Client: What surface of the target does this antibody Fv cover?

Consultant: It covers a patch of helices and loops on a DUF3795 domain-containing protein from Bacillota, where aromatic and polar side chains lie beside exposed backbone. All the structures and effects discussed here come from computational models evaluated at the interface, with nothing measured.

Client: Here is the target: MKMPEKMEATMIAPCGVNCLACSAHVSNKKPCPGCRAPIEEITRKGCQNCANKQCAFEQGFQWCFQCSRFPCTRIKRLDQRYRQNYNVNLIQNGSDAKNDMDAFLQVQREFFACRSCGGIIDQHHQKCSECG

And here is the starting design: VH: DVQLQESGPSLVKPSQTLSLTCSVTGDSITSGQWSWIRKFPGNRLEYMGYVASNGLTGYNPSLKSRISITRDTSKNQYYLDLNSVTTEDTATYYCANVAKGYWGQGTLVTVSA VL: DIVLTQSPATLSVTPGNSVSLSCRASQSVSNILHWYQQKSHESPRLLIKFASKLESGIPSRFSGSGSGTDFTLSINSVETEDFGMYFCQQMLLEPFTFGGGTKLEIK

Predicted starting complex, target first:
């Protein structure tokens, strides 16, 4: 899957996960449209009923970093798993997006763009979704 | 029994600053997202902006150069300042926590010379 | 900005009949769409959150459905207290926006 020219903020999950670089988006025949999409369109069961997403939306937030308790225990637990398994720092993502969302999106786009072919690097498999 | 109450002037002259206070009882403004919304003559609603529980603000781009939302957590109040008003800013102004369905009674502000 | 188009602008109904009010978004808002009722000289009253979640204290004759771009508020067996304005609102993407409203009036 090729990297789009502009990355949209709606592809950044409330928890800080980049849904554009998710394997369910880049490697599936029917790309996941992101965790903000209607539940029936979300391909991963964990994202359909995600407690972090539900908590943010119930408080009226678009992102967990708008909460005064950020980073909370639930976010810290998810961040630890993402750092250990995928080399992705969700708490840092949240902090960067809080400071300047447009700048954060530009950095994310460059970080996940394949230097060889311009495809999207799958964050879960740590390889380009287009050229391998 | 959460209550929101708007207070401020009902008449503001063009080019002046419109300043409103929302007083909140029964819930803390450090929890959730607290908004200002206005209703124009003709029943059009416009979301003006918010202050989140951590103090971050978001403003409608159509108002970004003129709007400021601030708060005083010790008084459990948050505020709207709208600079350089014109007659087109005449509206009923509401404070609200939209996600929880809390709305003030609304206050009509008329901008007239 | 995400535009919410409500139709019809006015809907006349005899009490006891059922109605459906439409809200169409210019782009997907997922299920982050809320419905409000506003009677004359009153504040908006939240009816439905997240397209289909009925608020506490709202009569069960109100229901919401839809996701993405097409949403419906249904009122089963309209009562005289239901007449007034109805607005949809999206809170997925800033700036948050409201629809133009549907006036429900007695036929």
């Amino acid at each position: 899957m090729k990297m789009p020219e502009k990355m949209e903020a709606t592809m950044i999950a409330p928890c800080g996960v980049n849904c554009l670089a998710c394997s369910a988006h880049v490697s599936n025949k029917k790309p996941c449209p992101g965790c903000r999409a209607p539940i029936e369109e979300i391909t991963r069961k964990g994202c359909q009923n995600c407690a972090n997403k539900q908590c943010a939306f119930e408080q009226g937030f678009q992102w967990c970093f708008q909460c005064s308790r950020f980073p909370c225990t639930r976010i810290k637990r998810l961040d630890q798993r993402y750092r250990q398994n995928y080399n992705v720092n969700l708490i840092q993502n949240g902090s960067d997006a809080k400071n300047d969302m447009d700048a954060f999106l530009q950095v994310q786009r460059e970080f996940f763009a394949c230097r060889s072919c311009g495809g999207i690097i799958d964050q879960h498999h740590q390889k380009c979704s287009e050229c391998g | 029994d959460v209550q929101l109450q708007e207070s401020g002037p009902s008449l503001v002259k063009p080019s002046q600053t419109l300043s409103l206070t929302c007083s909140v009882t029964g819930d803390s403004i450090t929890s959730g997202q607290w908004s200002w919304i206005r209703k124009f003559p003709g029943n059009r609603l416009e979301y003006m902006g918010y202050v989140a529980s951590n103090g971050l603000t978001g403003y409608n781009p159509s108002l970004k150069s003129r709007i400021s939302i601030t708060r005083d957590t010790s008084k459990n109040q948050y505020y709207l300042d709208l600079n350089s008003v014109t007659t087109e800013d005449t509206a009923t102004y509401y404070c609200a926590n939209v996600a929880k369905g809390y709305w003030g009674q609304g206050t009509l502000v008329t901008v007239s010379a | 900005d995400i535009v919410l188009t409500q139709s019809p602008a006015t809907l006349s109904v005899t009490p006891g009949n059922s109605v459906s009010l439409s809200c169409r978004a210019s782009q997907s808002v997922s299920n982050i769409l809320h419905w409000y009722q506003q009677k004359s000289h009153e504040s908006p009253r939240l009816l439905i959150k997240f397209a289909s979640k009925l608020e506490s204290g709202i009569p069960s004759r109100f229901s919401g459905s839809g996701s993405g771009t097409d949403f419906t508020l249904s009122i089963n067996s309209v009562e005289t207290e239901d007449f007034g304005m109805y607005f949809c609102q999206q809170m997925l993407l800033e700036p948050f926006t409201f629809g133009g409203g549907t006036k429900l009036e007695i036929k």

Numbering runs sequentially along each chain rather than following an antibody scheme. What happens in the first round, with light-chain Ser30Thr?

Consultant: This CDR-L1 serine hydrogen-bonds to the backbone of target Arg36 and Ala37 and rests against Ala37. The predicted effect is strongly negative, so serine stays. The variant has no reliably placed complex, but threonine keeps a hydroxyl, so its extra methyl may be crowding the target loop.

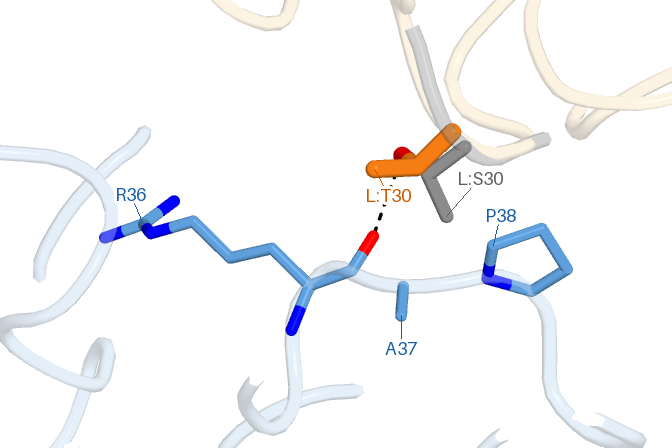
Light-chain Ser30Thr is shown with target Arg36, Ala37 and Pro38, with the old side chain gray, the new one orange and target residues blue. Here and below, any dashes link polar atoms that lie close in one sampled model; the text goes by what most predictions agree on, which may be fewer bonds.

Client: What about light-chain Phe50Lys?

Consultant: The phenylalanine, in CDR-L2, lies against target Phe57. With lysine, the design is predicted to bind far more weakly, and the swap is dropped. No dependable binding arrangement emerges. A flexible, charged side chain is probably a poor substitute for a ring on this aromatic surface.

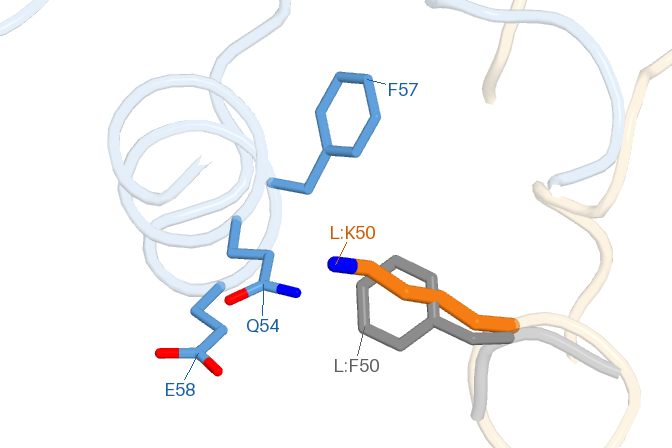
Light-chain Phe50Lys is laid onto the earlier design's pose, near target Gln54, Phe57 and Glu58.

Client: How does heavy-chain Asn54Gly fare?

Consultant: From CDR-H2, the asparagine hydrogen-bonds to the backbone of target Phe65 and touches Gln66 and Ser68. Removing it is expected to reduce affinity greatly, so the starting design stands. The variant's position on the target is uncertain. Glycine cannot supply those side-chain contacts and may also loosen the loop.

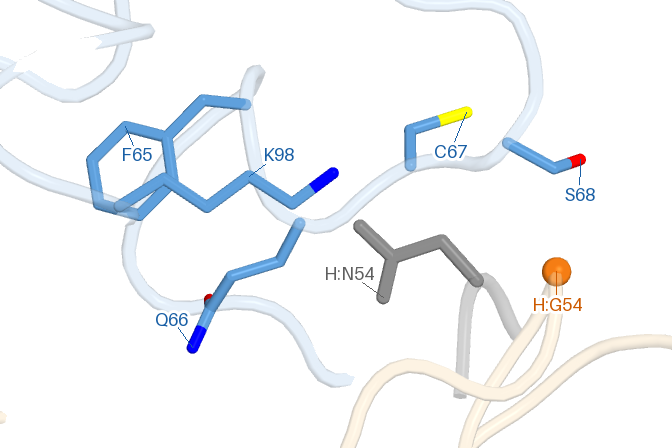
Heavy-chain Asn54Gly is shown with target Phe65, Gln66, Cys67, Ser68 and Lys98.

Client: And heavy-chain Gln33Met?

Consultant: This CDR-H1 glutamine makes a hydrogen bond to the backbone of target Gly60 and leans on Phe61. The predicted effect is positive, making this the best design so far. Methionine gives up the bond and nestles against both Gly60 and Phe61. A flexible, nonpolar side chain apparently suits the space beside that ring better than an amide does.

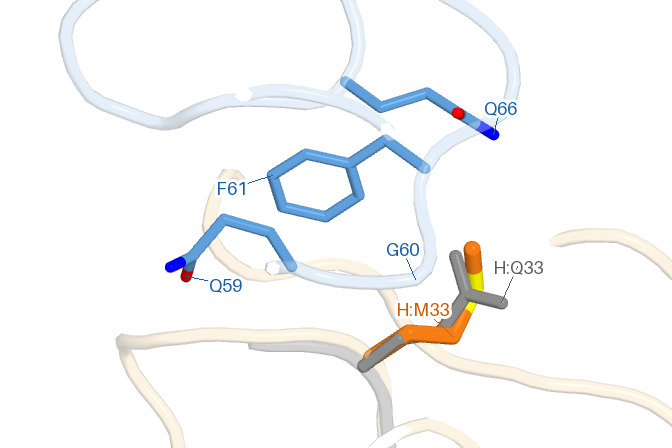
Heavy-chain Gln33Met appears beside target Gln59, Gly60, Phe61 and Gln66.

Client: With that methionine carried forward, what does light-chain Glu94Tyr do?

Consultant: The CDR-L3 glutamate only grazes target Gln62. Tyrosine is expected to reduce affinity sharply and is not kept. There is no trustworthy model of its contacts, and the faint original contact does not explain the loss. The ring may simply be too bulky here.

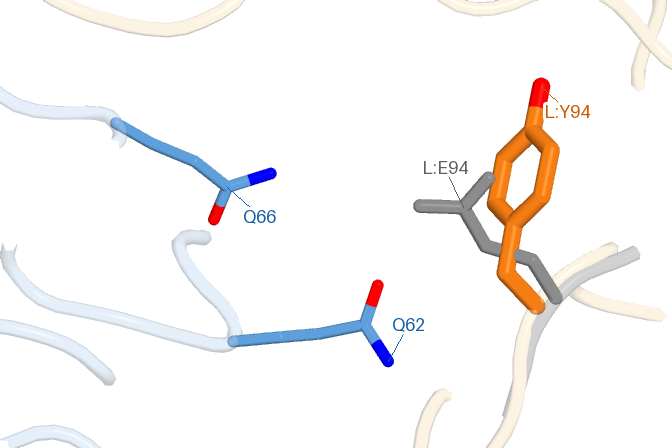
Light-chain Glu94Tyr is overlaid on the earlier design's pose, with target Gln62 and Gln66.

Client: What comes of heavy-chain Leu56Phe?

Consultant: Leucine, in CDR-H2, sits against target Phe65 and Lys98. The variant is predicted to bind more weakly, so leucine remains. Phenylalanine reaches the same partners, and light-chain Leu93 gains contact with target Thr10. These contacts leave the decline unexplained, though a flat ring may fit less comfortably.

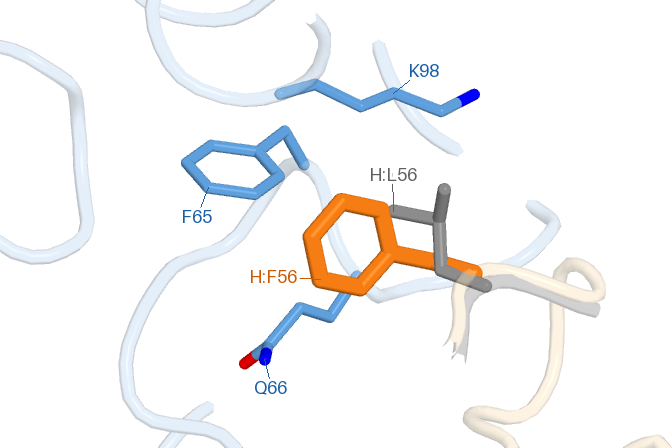
Heavy-chain Leu56Phe is shown with target Phe65, Gln66 and Lys98.

Client: This round tries heavy-chain Asn54Gly again, now alongside heavy-chain Met33. What happens?

Consultant: Here the asparagine bonds to the backbone of target Phe65 and lies along Gln66, Cys67 and Ser68. The predicted effect is again strongly negative, and the swap is discarded. Once more, no clear docking arrangement appears, suggesting that the methionine cannot compensate for losing this side chain.

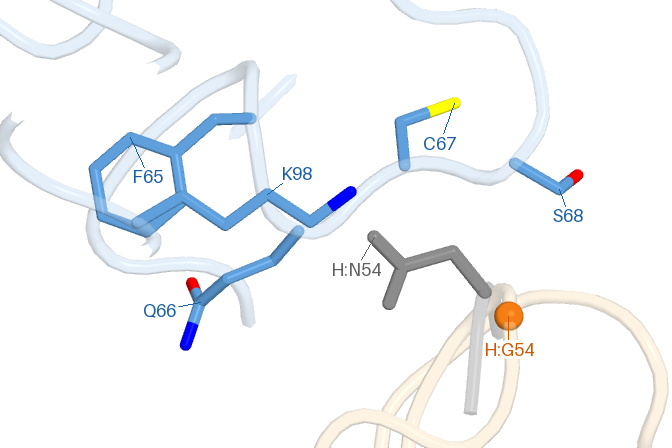
Heavy-chain Asn54Gly is laid onto the earlier design's pose, beside target Phe65, Gln66, Cys67 and Ser68.

Client: How about light-chain Met91Gln?

Consultant: This CDR-L3 methionine makes only glancing contact with target Gly60 and Gln62. Glutamine is expected to enhance affinity and joins the best design so far. It settles against Gly60 and hydrogen-bonds to its backbone, while light-chain Leu92 and Leu93 gain contact with target Phe57 and Thr10, respectively. The amide likely gives exposed backbone the polar partner that methionine cannot.

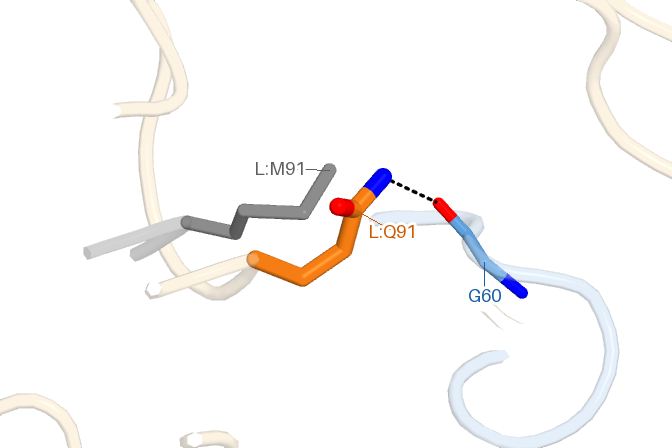
Light-chain Met91Gln appears next to target Gly60.

Client: What does light-chain Phe96Leu do in that same loop?

Consultant: The phenylalanine rests against target Gln62. With leucine, the design is predicted to bind more tightly, and the swap is carried forward. Leucine keeps that contact. Light-chain Gln91 gains hydrogen bonds to the target's Phe57 backbone and, through its own backbone, to Gln62, while the backbone of light-chain Leu92 bonds to target Arg36. Meanwhile, heavy-chain Thr30 and Asn54 lose backbone hydrogen bonds with target Ser68 and Gln66, and heavy-chain Met33 loses contact with target Gly60. The smaller side chain may let CDR-L3 settle closer, outweighing those losses.

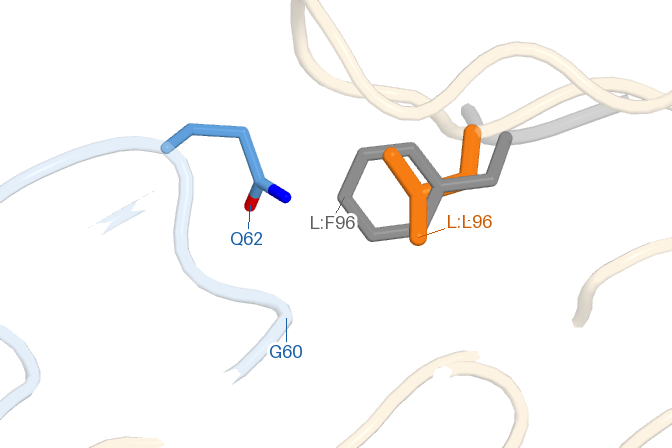
Light-chain Phe96Leu is shown with target Gly60 and Gln62.

Client: What is the result of light-chain Phe50Tyr?

Consultant: At this stage the ring contacts target Phe57 and Glu58. Adding a hydroxyl is expected to reduce affinity substantially, so phenylalanine stays. Tyrosine scarcely reaches Phe57, light-chain Ile32 loses its contact with that ring, and light-chain Lys53 loses a salt bridge to target Glu58. Light-chain Ser30 shifts its bond from the backbone of target Ala37 to that of Arg36, and light-chain Asn31 and Leu92 pick up target Pro38 and Thr10. Together with the lysine result, this suggests that a longer, polar-tipped side chain disturbs the fit around Phe57.

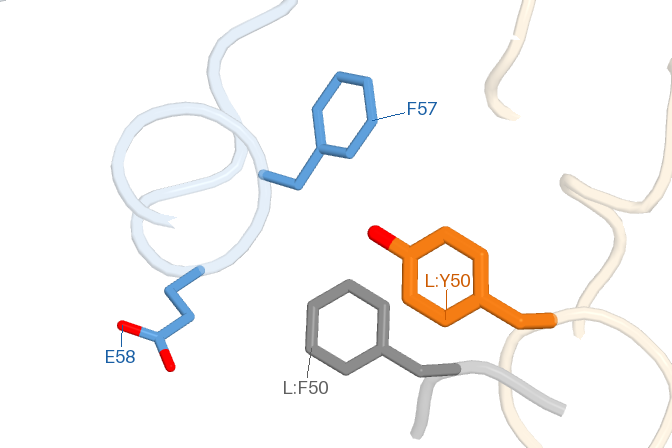
Light-chain Phe50Tyr appears beside target Phe57 and Glu58.

Client: And heavy-chain Ser53Lys?

Consultant: This CDR-H2 serine hydrogen-bonds to the backbone of target Gln66 and Ser68. Predicted affinity is about the same, and serine is retained. Lysine lies against Ser68 without those bonds. Heavy-chain Ala52 and Asn54 lose contact with target Gln66, and Asn54 also loses its bond to target Phe65. The contacts do not reveal why this costs so little.

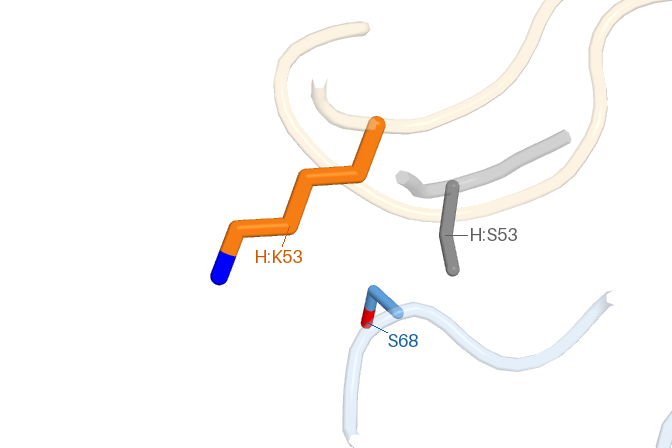
Heavy-chain Ser53Lys is shown near target Ser68, with the old binder laid onto the new pose.

Client: What about heavy-chain Val98Thr?

Consultant: This valine is in CDR-H3 and has no consistent contact with the target. The predicted effect is positive, so threonine enters the best design so far. It has no consistent contact either, leaving the gain unexplained. A hydroxyl on a similarly shaped side chain might help organize the antibody's own loop.

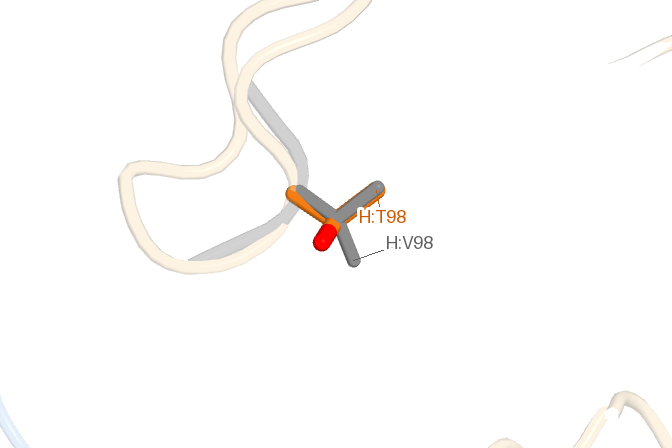
Heavy-chain Val98Thr is shown with no target residue close enough to draw.

Client: How does light-chain Ser30Val turn out?

Consultant: The serine now bonds to the backbone of target Ala37. The valine variant is predicted to bind much more weakly and is set aside. Valine touches target Arg36, Ala37 and Pro38 but cannot make that bond, although light-chain Gln91 gains one to the target's Gly60 backbone. Both valine and threonine branch at the beta carbon, which suggests that this site needs serine's slimness, perhaps as well as its hydroxyl.

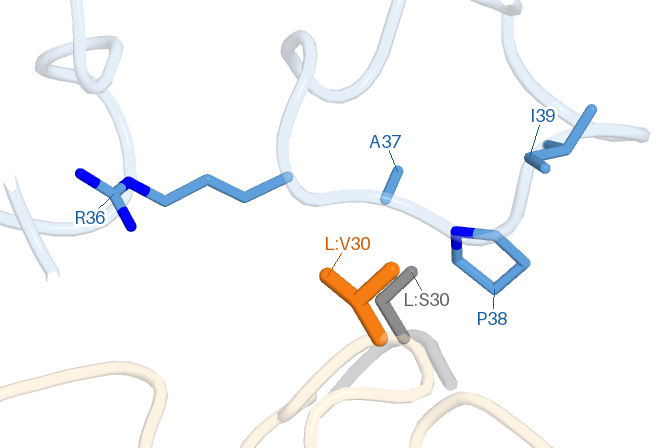
Light-chain Ser30Val appears with target Arg36, Ala37, Pro38 and Ile39.

Client: What follows from heavy-chain Tyr50Gln?

Consultant: The CDR-H2 tyrosine hydrogen-bonds to target Gln66. The predicted effect is roughly neutral, so tyrosine stays. Glutamine bonds to target Gln62 instead. Target Gln66 gains contact with heavy-chain Met33 and a backbone-to-backbone bond with heavy-chain Asn54, while light-chain Leu93 loses touch with target Ala9. These exchanges plausibly cancel out.

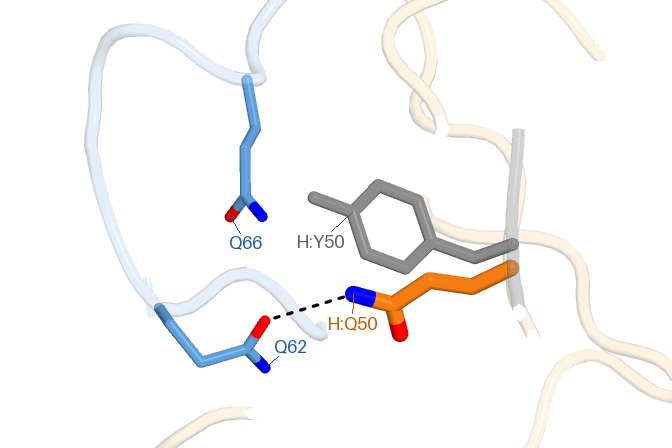
Heavy-chain Tyr50Gln is shown with target Gln62 and Gln66.

Client: And the round with light-chain Leu93Met?

Consultant: This CDR-L3 leucine lies against target Ala9, Thr10 and Arg36. Affinity is expected to remain much as it is, and the swap is not adopted. Methionine covers the same residues, so either nonpolar side chain seems to serve.

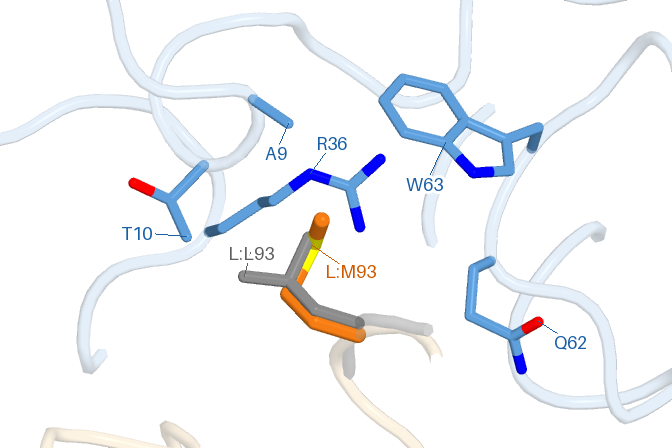
Light-chain Leu93Met appears with target Ala9, Thr10, Arg36, Gln62 and Trp63.

Client: What does light-chain Leu96Thr do?

Consultant: The leucine introduced earlier contacts target Gln62. The predicted effect is strongly negative, so leucine is kept. Threonine only brushes Gln62, and light-chain Gln91 loses its bonds to the backbone of target Phe57 and Phe61, although light-chain Glu94 gains one to target Gln66. Threonine may be too short and polar to support the loop, whereas phenylalanine may be bulkier than ideal.

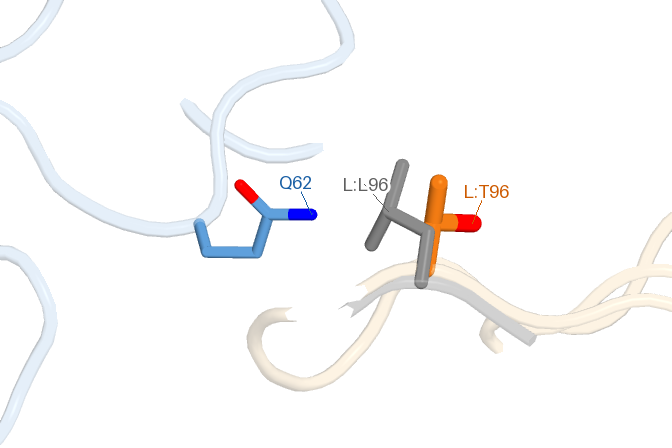
Light-chain Leu96Thr is shown beside target Gln62.

Client: Which design is best overall?

Consultant: It combines heavy-chain Gln33Met/Val98Thr with light-chain Met91Gln/Phe96Leu. It is predicted to bind far more tightly than the starting design, and its interface is modelled with confidence.

Its sequence is: VH: DVQLQESGPSLVKPSQTLSLTCSVTGDSITSGMWSWIRKFPGNRLEYMGYVASNGLTGYNPSLKSRISITRDTSKNQYYLDLNSVTTEDTATYYCANTAKGYWGQGTLVTVSA VL: DIVLTQSPATLSVTPGNSVSLSCRASQSVSNILHWYQQKSHESPRLLIKFASKLESGIPSRFSGSGSGTDFTLSINSVETEDFGMYFCQQQLLEPLTFGGGTKLEIK

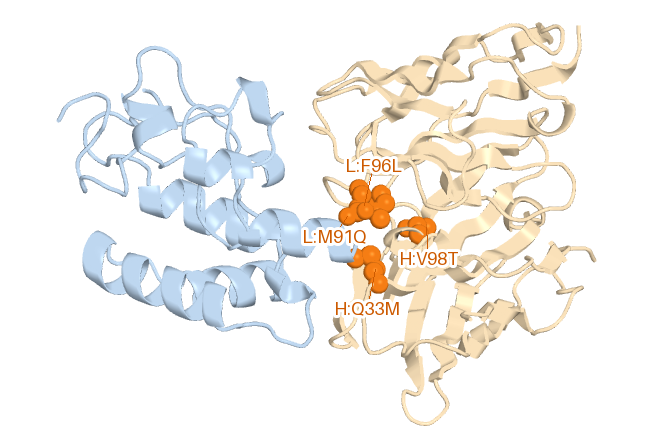
The whole final complex is shown with the target pale blue, the binder pale orange and side chains that differ from the start as orange spheres.

Client: So what does this target want from a binder?

Consultant: The predictions favor nonpolar side chains against its aromatic rings and polar ones against its exposed backbone. The nonpolar partners are light-chain Phe50 on target Phe57, heavy-chain Met33 on target Gly60 and Phe61, and heavy-chain Leu56 on target Phe65. The backbone partners are light-chain Ser30 for target Ala37, light-chain Gln91 for target Phe57 and Phe61, and heavy-chain Asn54 for target Phe65. They also favor a medium-sized leucine at light-chain 96, beside target Gln62, and threonine at heavy-chain 98, presumably for an indirect reason. Heavy-chain 50 and 53 and light-chain 93 each tolerate the one alternative tried.

On the same predicted evidence, avoid beta-branching at light-chain 30, a charged or hydroxyl tip at light-chain 50, tyrosine at light-chain 94, a short polar side chain at light-chain 96, glycine at heavy-chain 54 and, less severely, phenylalanine at heavy-chain 56.